Editing a minibinder against a Rheinheimera PBP domain-containing protein

The target was a PBP domain-containing protein from Rheinheimera, possibly a single domain of it.

Target sequence: MLVLFSGCWSFMLAKPLHAADFVVVVHKDNRSEITQQLLMQLYLKKTAAFADGKAATLLHLPRSSAEHQQFCLELLNLTAHQYQSYWSRLVFTGNASNLQFANADSILQQVQQNPAAIAYLPADTALSGVRQLGFLRDGQWRDAPVTY

Starting minibinder sequence: SMSPEEMDEAFLNLFKERFRSIVEFFREFGSEKEYRIFKEMYEKLLKVTTIEELRDLLEELREVVIESGIDALSLVDTMFKAYDEHLEEKRRAA

The two are predicted to dock like this:
């Protein structure tokens, strides 16, 4: 009896604790801070700039990837297809260009080279030469220590 | 100031330019079905010369989107909103 309750207790603690679903990264010289609200506004193109007024270049994992779909659901509460449909309306109204998709290695390279870039990556991505702004876990944003 | 006919011509030209951007969007990022529907509609749009013809084309596009099942009704609604805003702008300028 008690062993079963101890097993259930350990089971509950293990299940809700995973590190993150995504990390969000910028160029190491980009000193912006970001809230979940600003991150959402950037990816919905409701604002074009970081809090300091510098324009943001949004990068996305591949359109057909499970990771892109999960990011759209967790941050925006949209399917990937709904996000593309939303973006098509921005394109029609002249408020956005086409989406930019790249694999994780290409994203890291672009973020390392472009002070305006912002991207999300799977949380298990080996990061080098970029600044981590924070992470998403189960749809919730958390600030992270600055990393290199 | 611009006459109503000049306002219509300018609006039609801009509408055609923006619709071309949508065709390119679906070519790059949409399904084959989405691309085909919007490309065929764009070919008809290039022949449109009046606001009334544009309205008729938008109604046709709406029906095609409904029958095909592609998820583009909100985009079509955005196109109708642009059309309605143009009519209101014309009314205010009169």

None of the structures or outcomes below was measured in an experiment; all are computed predictions.

The first mutant, p.Ser21Phe + p.Phe25Tyr + p.Met79Ile, had sharply reduced predicted binding relative to the parent sequence (the best design so far, here the starting one). In the parent, binder Phe25 on helix 1 lay against target Gln84 and Ser88, Met79 on helix 4 met target Phe92, and Ser21 grazed target Val91. The mutant could not be placed reliably, so its contacts were unknown.

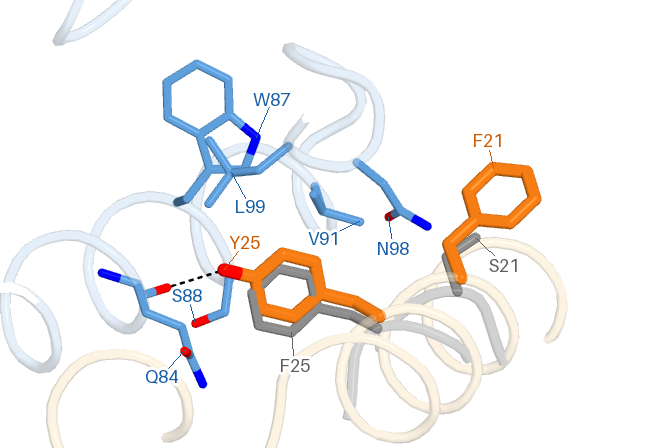
Binder edits p.Phe25Tyr and p.Ser21Phe near target Gln84, Trp87, Ser88 and Val91, with old side chains gray, new ones orange and target residues blue. Each close-up shows one of several predicted models, with close polar atoms joined by dashes; only those that persist from model to model count as bonds in the text.

With p.Phe25Leu + p.Asp71Asn, computed binding went down steeply. Binder Leu25 still reached target Ser88 but lost Gln84. Asn71, in a binder loop, stayed against target His81 and added a backbone hydrogen bond to Ser85, while binder Ser74 lost its bond to that serine. Leucine may have been too small to replace the ring, though the edits were not separated.

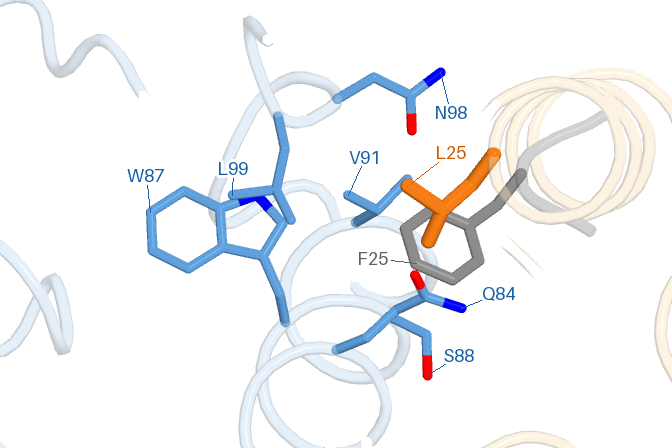
Binder edit p.Phe25Leu beside target Gln84, Trp87, Ser88 and Val91.

Predicted binding was greatly reduced by p.Phe25Gln + p.Leu75His + p.Ala82Glu, and no dependable pose emerged. Binder Leu75, on helix 4, had nestled against target Ser88, Arg89 and Phe92, and Ala82 had skimmed Phe92. All three edits put polar groups in place of nonpolar ones, which can be costly to bury.

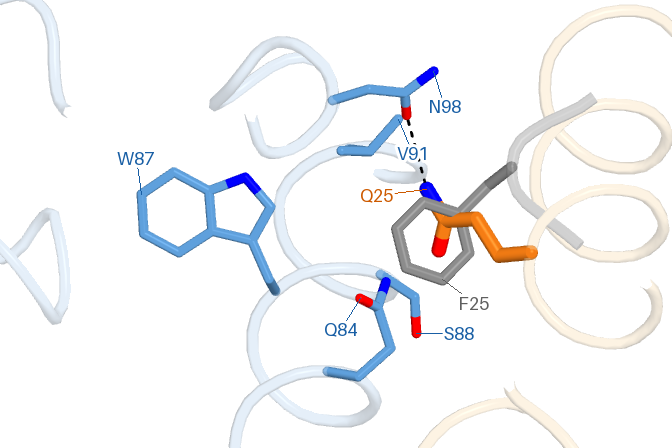
Binder edit p.Phe25Gln near target Gln84, Trp87, Ser88 and Val91.

The mutant p.Asp71Leu + p.Thr78Ile left predicted binding essentially unchanged. Binder Leu71 extended its contact from target His81 to Gln82 and Ser85, and Ile78 on helix 4 added target Phe92 to the Arg89 that threonine had touched. Binder Ser74 again lost its hydrogen bond to Ser85. The broader contact brought no clear gain, and the parent sequence stayed.

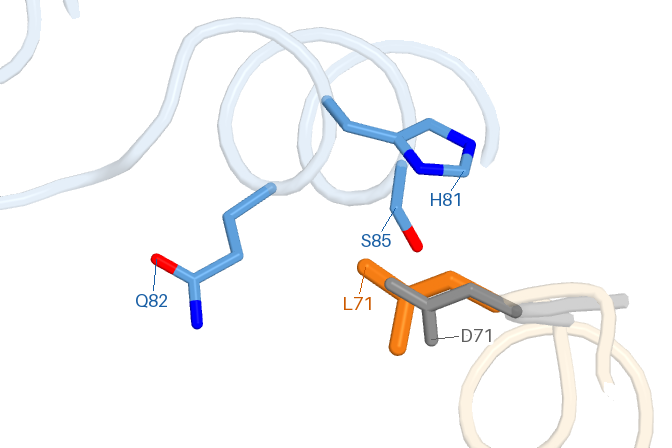
Binder edit p.Asp71Leu beside target His81, Gln82 and Ser85.

Computed binding went far down for p.Phe25Asn + p.Phe29Val + p.Thr78Asp, which had no trustworthy placement. Binder Phe29, on helix 1, had rested on target Asn98 and Phe101, with its backbone hydrogen-bonded to Arg63. Losing both rings probably removed much nonpolar surface, and any attraction between binder Asp78 and target Arg89 did not make up for it.

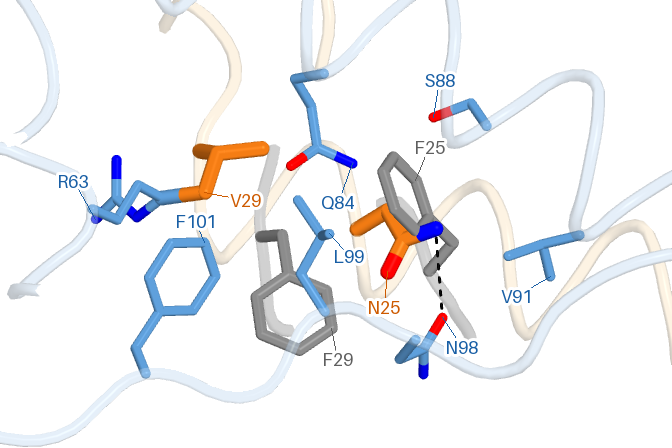
Binder edits p.Phe29Val and p.Phe25Asn among target Arg63, Gln84, Ser88, Asn98 and Phe101.

Next, p.Arg18Thr + p.Phe25Tyr + p.Phe29His reduced predicted binding heavily. Binder Arg18, on helix 1, had hydrogen-bonded to the backbone of target Phe92 and Thr93 and leaned on Phe92 and Gly94. Threonine is much shorter, and both replacement rings are more polar than phenylalanine. With the pose uncertain, the cause stayed open.

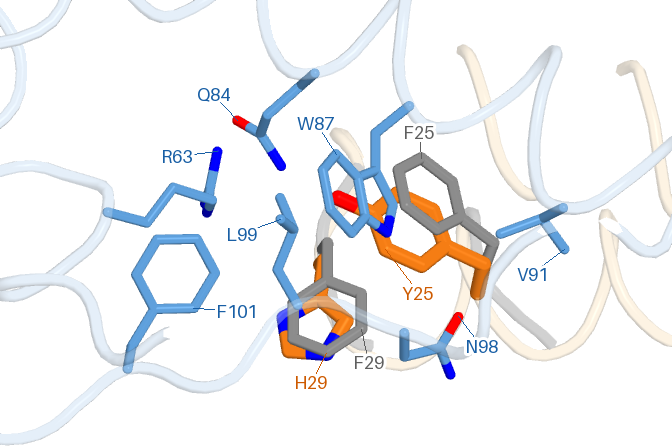
Binder edits p.Phe25Tyr and p.Phe29His, overlaid on the parent's pose, near target Arg63, Gln84, Trp87 and Phe101.

For p.Arg18Trp + p.Phe29Lys + p.Glu34Leu, computed binding also went down a long way, with no reliable pose. Binder Glu34, on helix 2, had only brushed target His81. Lysine at binder position 29 would bring a positive charge near target Arg63, a plausible but unproven liability.

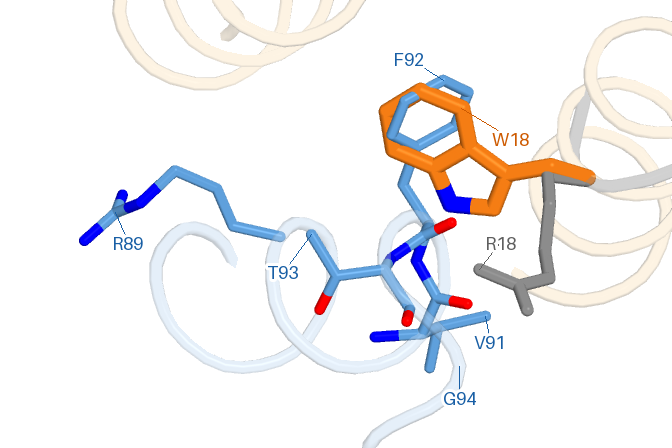
Binder edit p.Arg18Trp, overlaid on the parent's pose, near target Arg89, Phe92, Thr93 and Gly94.

The pair p.Phe25Gln + p.Thr78Trp gave much reduced predicted binding and no settled placement. Glutamine again removed the binder's ring from target Gln84 and Ser88, while tryptophan may have crowded target Arg89, where a small threonine had sat.

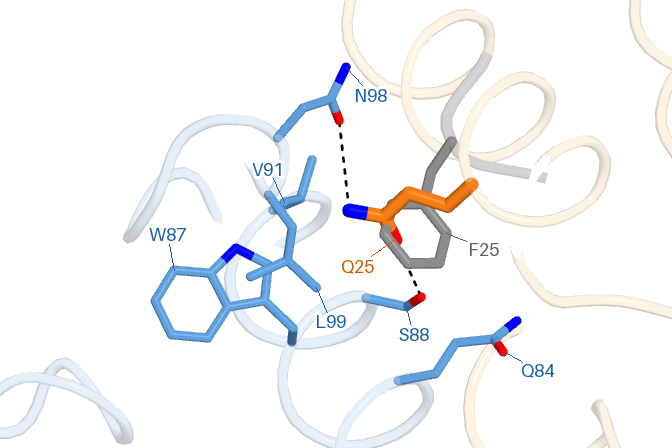
Binder edit p.Phe25Gln with target Gln84, Trp87, Ser88, Val91 and Leu99.

With p.Phe25Thr + p.Leu75Met + p.Met79Asn, computed binding went down sharply and the pose was unresolved. Binder Leu75 and Met79 had both touched target Phe92. Methionine kept position 75 nonpolar, but the smaller, polar residues at 25 and 79 presumably suited their surroundings poorly.

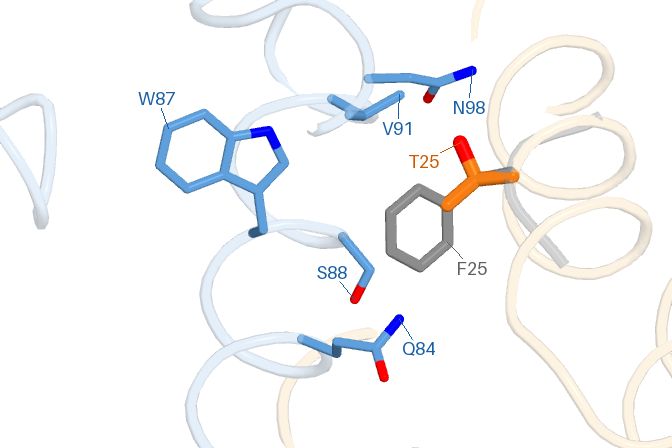
Binder edit p.Phe25Thr, overlaid on the parent's pose, near target Gln84, Trp87, Ser88 and Val91.

Predicted binding was strongly reduced for p.Phe15Met + p.Arg18Glu + p.Leu75Met, again without a credible pose. All three original binder residues, including Phe15 on helix 1, had contacted target Phe92, so the edits may have jointly disturbed the fit around that ring.

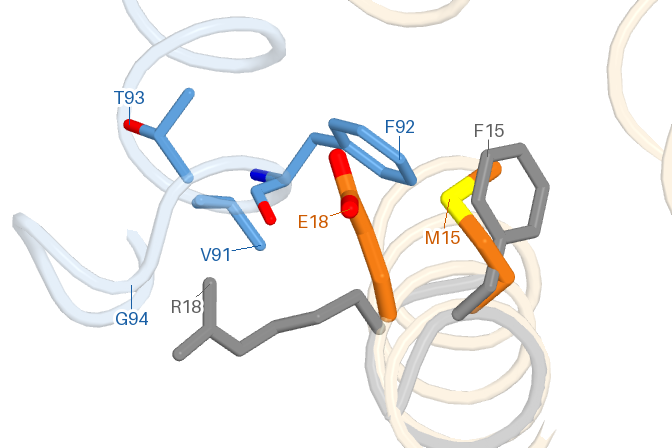
Binder edits p.Arg18Glu and p.Phe15Met, overlaid on the parent's pose, around target Val91, Phe92, Thr93 and Gly94.

The mutant p.Phe19Tyr + p.Ile22Val + p.Phe29Met improved predicted binding and became the parent sequence. Binder Met29 kept the backbone bond to target Arg63 and the contacts with Asn98 and Phe101, and added Leu99. Val22 held on to target Phe92 but gave up Ser88 and Val91, while Tyr19, like its predecessor, hardly reached Phe92. A flexible nonpolar chain may fit position 29 better than a ring, although no mutant isolated that edit.

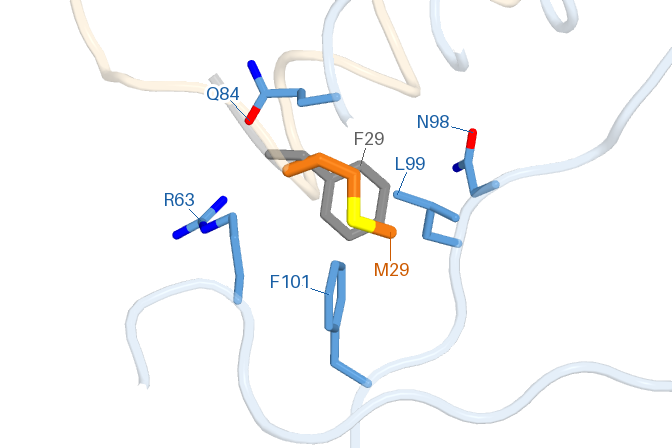
Binder edit p.Phe29Met among target Arg63, Gln84, Asn98, Leu99 and Phe101.

Against this parent, p.Arg18Ser + p.Glu28His + p.Leu75Tyr sent computed binding far down, leaving no reliable pose. Binder Glu28 had hydrogen-bonded to target Asn98, and Arg18 to the backbone of Phe92 and Thr93. Those bonds were at risk, and tyrosine may have been too bulky for the space binder Leu75 filled.

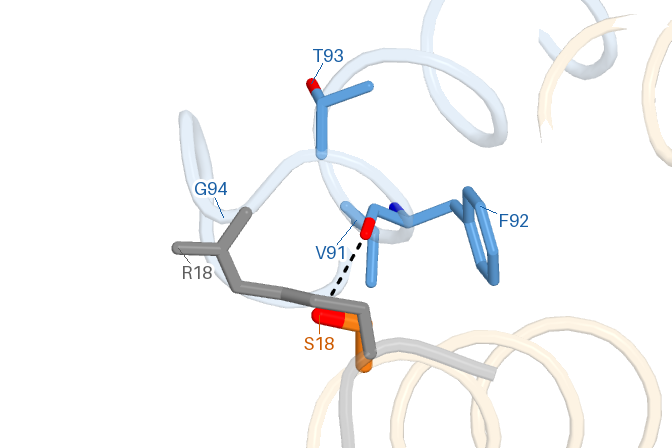
Binder edit p.Arg18Ser near target Val91, Phe92, Thr93 and Gly94.

With p.Ser31Ala + p.Ser74Gly + p.Thr78Val, computed binding went up, and all three edits were carried forward. Binder Val78 settled against target Arg89 and Phe92, which threonine had only skimmed in the parent. Gly74 gave up serine's hydrogen bond to Arg89, and Ala31, in a loop, came lightly against target Gln84. Binder Phe26 also gained contact with target Ser88. Swapping threonine's hydroxyl for a methyl plausibly suited the aromatic neighbor, but the similar isoleucine had come with no gain earlier, so credit belonged to the set.

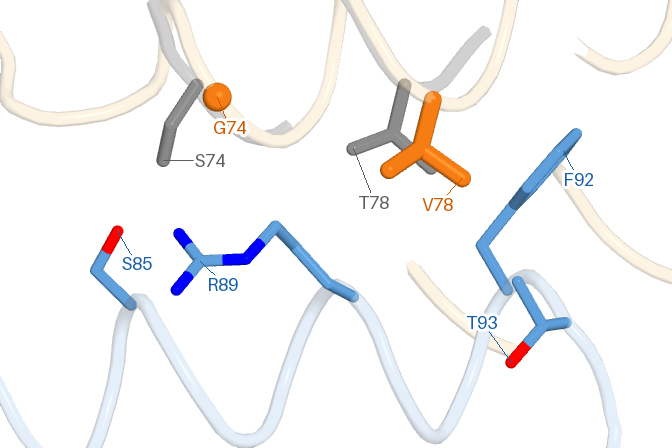
Binder edits p.Thr78Val and p.Ser74Gly beside target Ser85, Arg89, Phe92 and Thr93.

Predicted binding was greatly reduced by p.Arg18Tyr + p.Leu75Tyr, and the binder could not be positioned with confidence. Both replaced binder residues had flanked target Phe92, where two large rings might not fit.

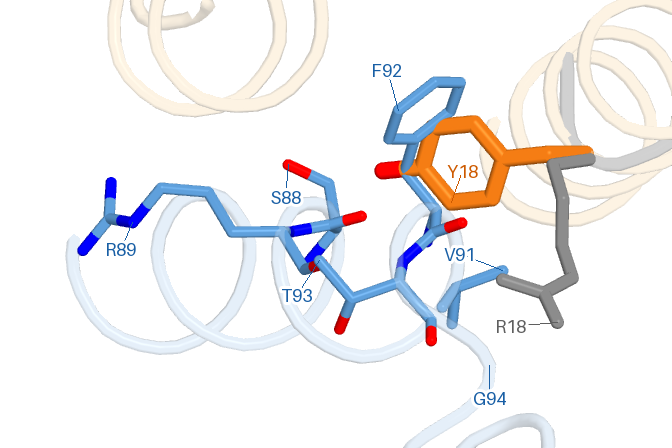
Binder edit p.Arg18Tyr, overlaid on the parent's pose, near target Arg89, Phe92, Thr93 and Gly94.

For p.Phe26Trp + p.Gly74Phe + p.Leu75Ala, computed binding went down steeply. Binder Trp26 added target Ser85 to its Ser88 contact, and Phe74 spread over target Ser85, Tyr86 and Arg89. Ala75, however, lost Phe92 and only grazed Ser88 and Arg89. The new bulk apparently could not replace leucine's central packing, or was itself unwelcome.

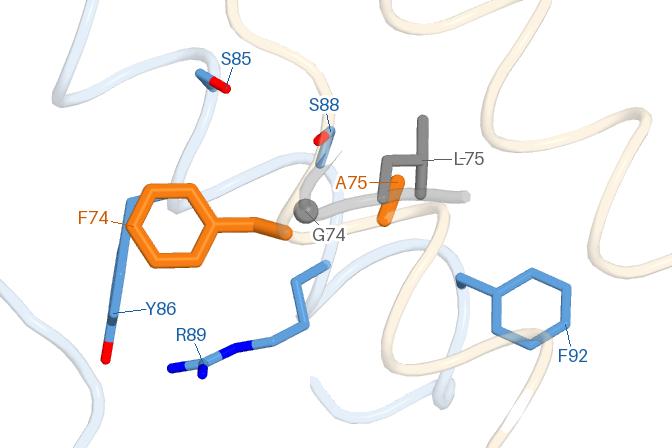
Binder edits p.Leu75Ala and p.Gly74Phe against target Ser85, Tyr86, Ser88, Arg89 and Phe92.

The mutant p.Arg18Pro + p.Met29Ile improved predicted binding and became the parent sequence. Binder Pro18 kept contact with target Phe92 but lost arginine's hydrogen bonds to the target backbone. Ile29 retained target Arg63, Gln84 and Phe101 while letting go of Leu99. New hydrogen bonds joined binder Glu34 to target Gln84 and binder Asp71 to target Ser85. The contacts did not clearly explain the gain, particularly as proline usually strains a helix. They did show that Arg18's bonds were dispensable here, so earlier losses could not simply be blamed on removing them.

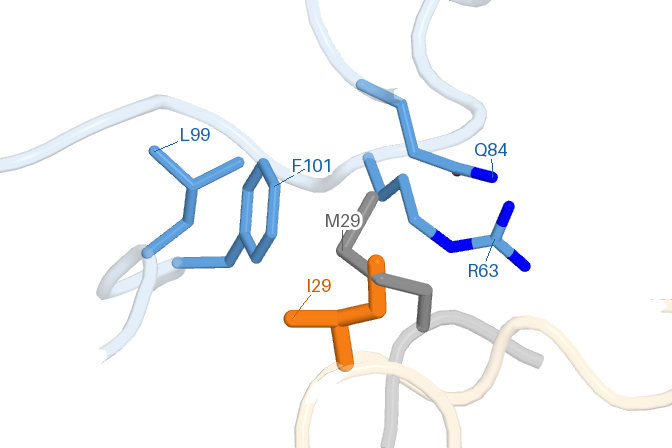
Binder edit p.Met29Ile among target Arg63, Gln84, Leu99 and Phe101.

That mutant was the best overall, with a confidently modelled interface and predicted binding far above the start. It carried p.Arg18Pro + p.Phe19Tyr + p.Ile22Val + p.Phe29Ile + p.Ser31Ala + p.Ser74Gly + p.Thr78Val.

Final sequence: SMSPEEMDEAFLNLFKEPYRSVVEFFREIGAEKEYRIFKEMYEKLLKVTTIEELRDLLEELREVVIESGIDALGLVDVMFKAYDEHLEEKRRAA

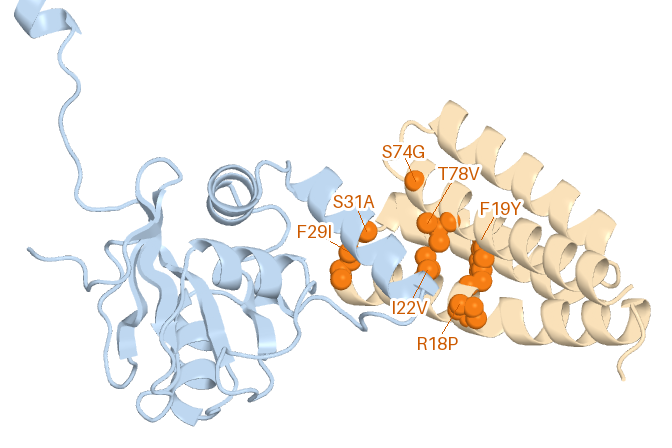
The whole final complex, with the target pale blue, the binder pale orange and side chains that differ from the start as orange spheres.

For this target, the predictions favored a nonpolar cradle around its Phe92, formed by binder Phe15, Pro18, Val22, Leu75, Val78 and Met79. They also favored keeping binder Phe25, which ended up against target Trp87, Ser88, Val91 and Leu99, and Leu75, which spanned target Ser88, Arg89 and Phe92. Every mutant that replaced either had far lower predicted binding, though always alongside other edits.

At binder position 29, the favored designs had methionine or isoleucine against target Phe101 and a backbone hydrogen bond to target Arg63. They had a small residue at 74 and, in the best cases, valine at 78. Binder Glu34 and Asp71 supplied polar contacts to target Gln84 and Ser85, although Asp71 was replaceable in one mutant. The predictions disfavored combinations that put polar or charged side chains at binder positions 25, 29, 75 or 79, shrank Leu75, or forced large rings into 18, 74, 75 or 78.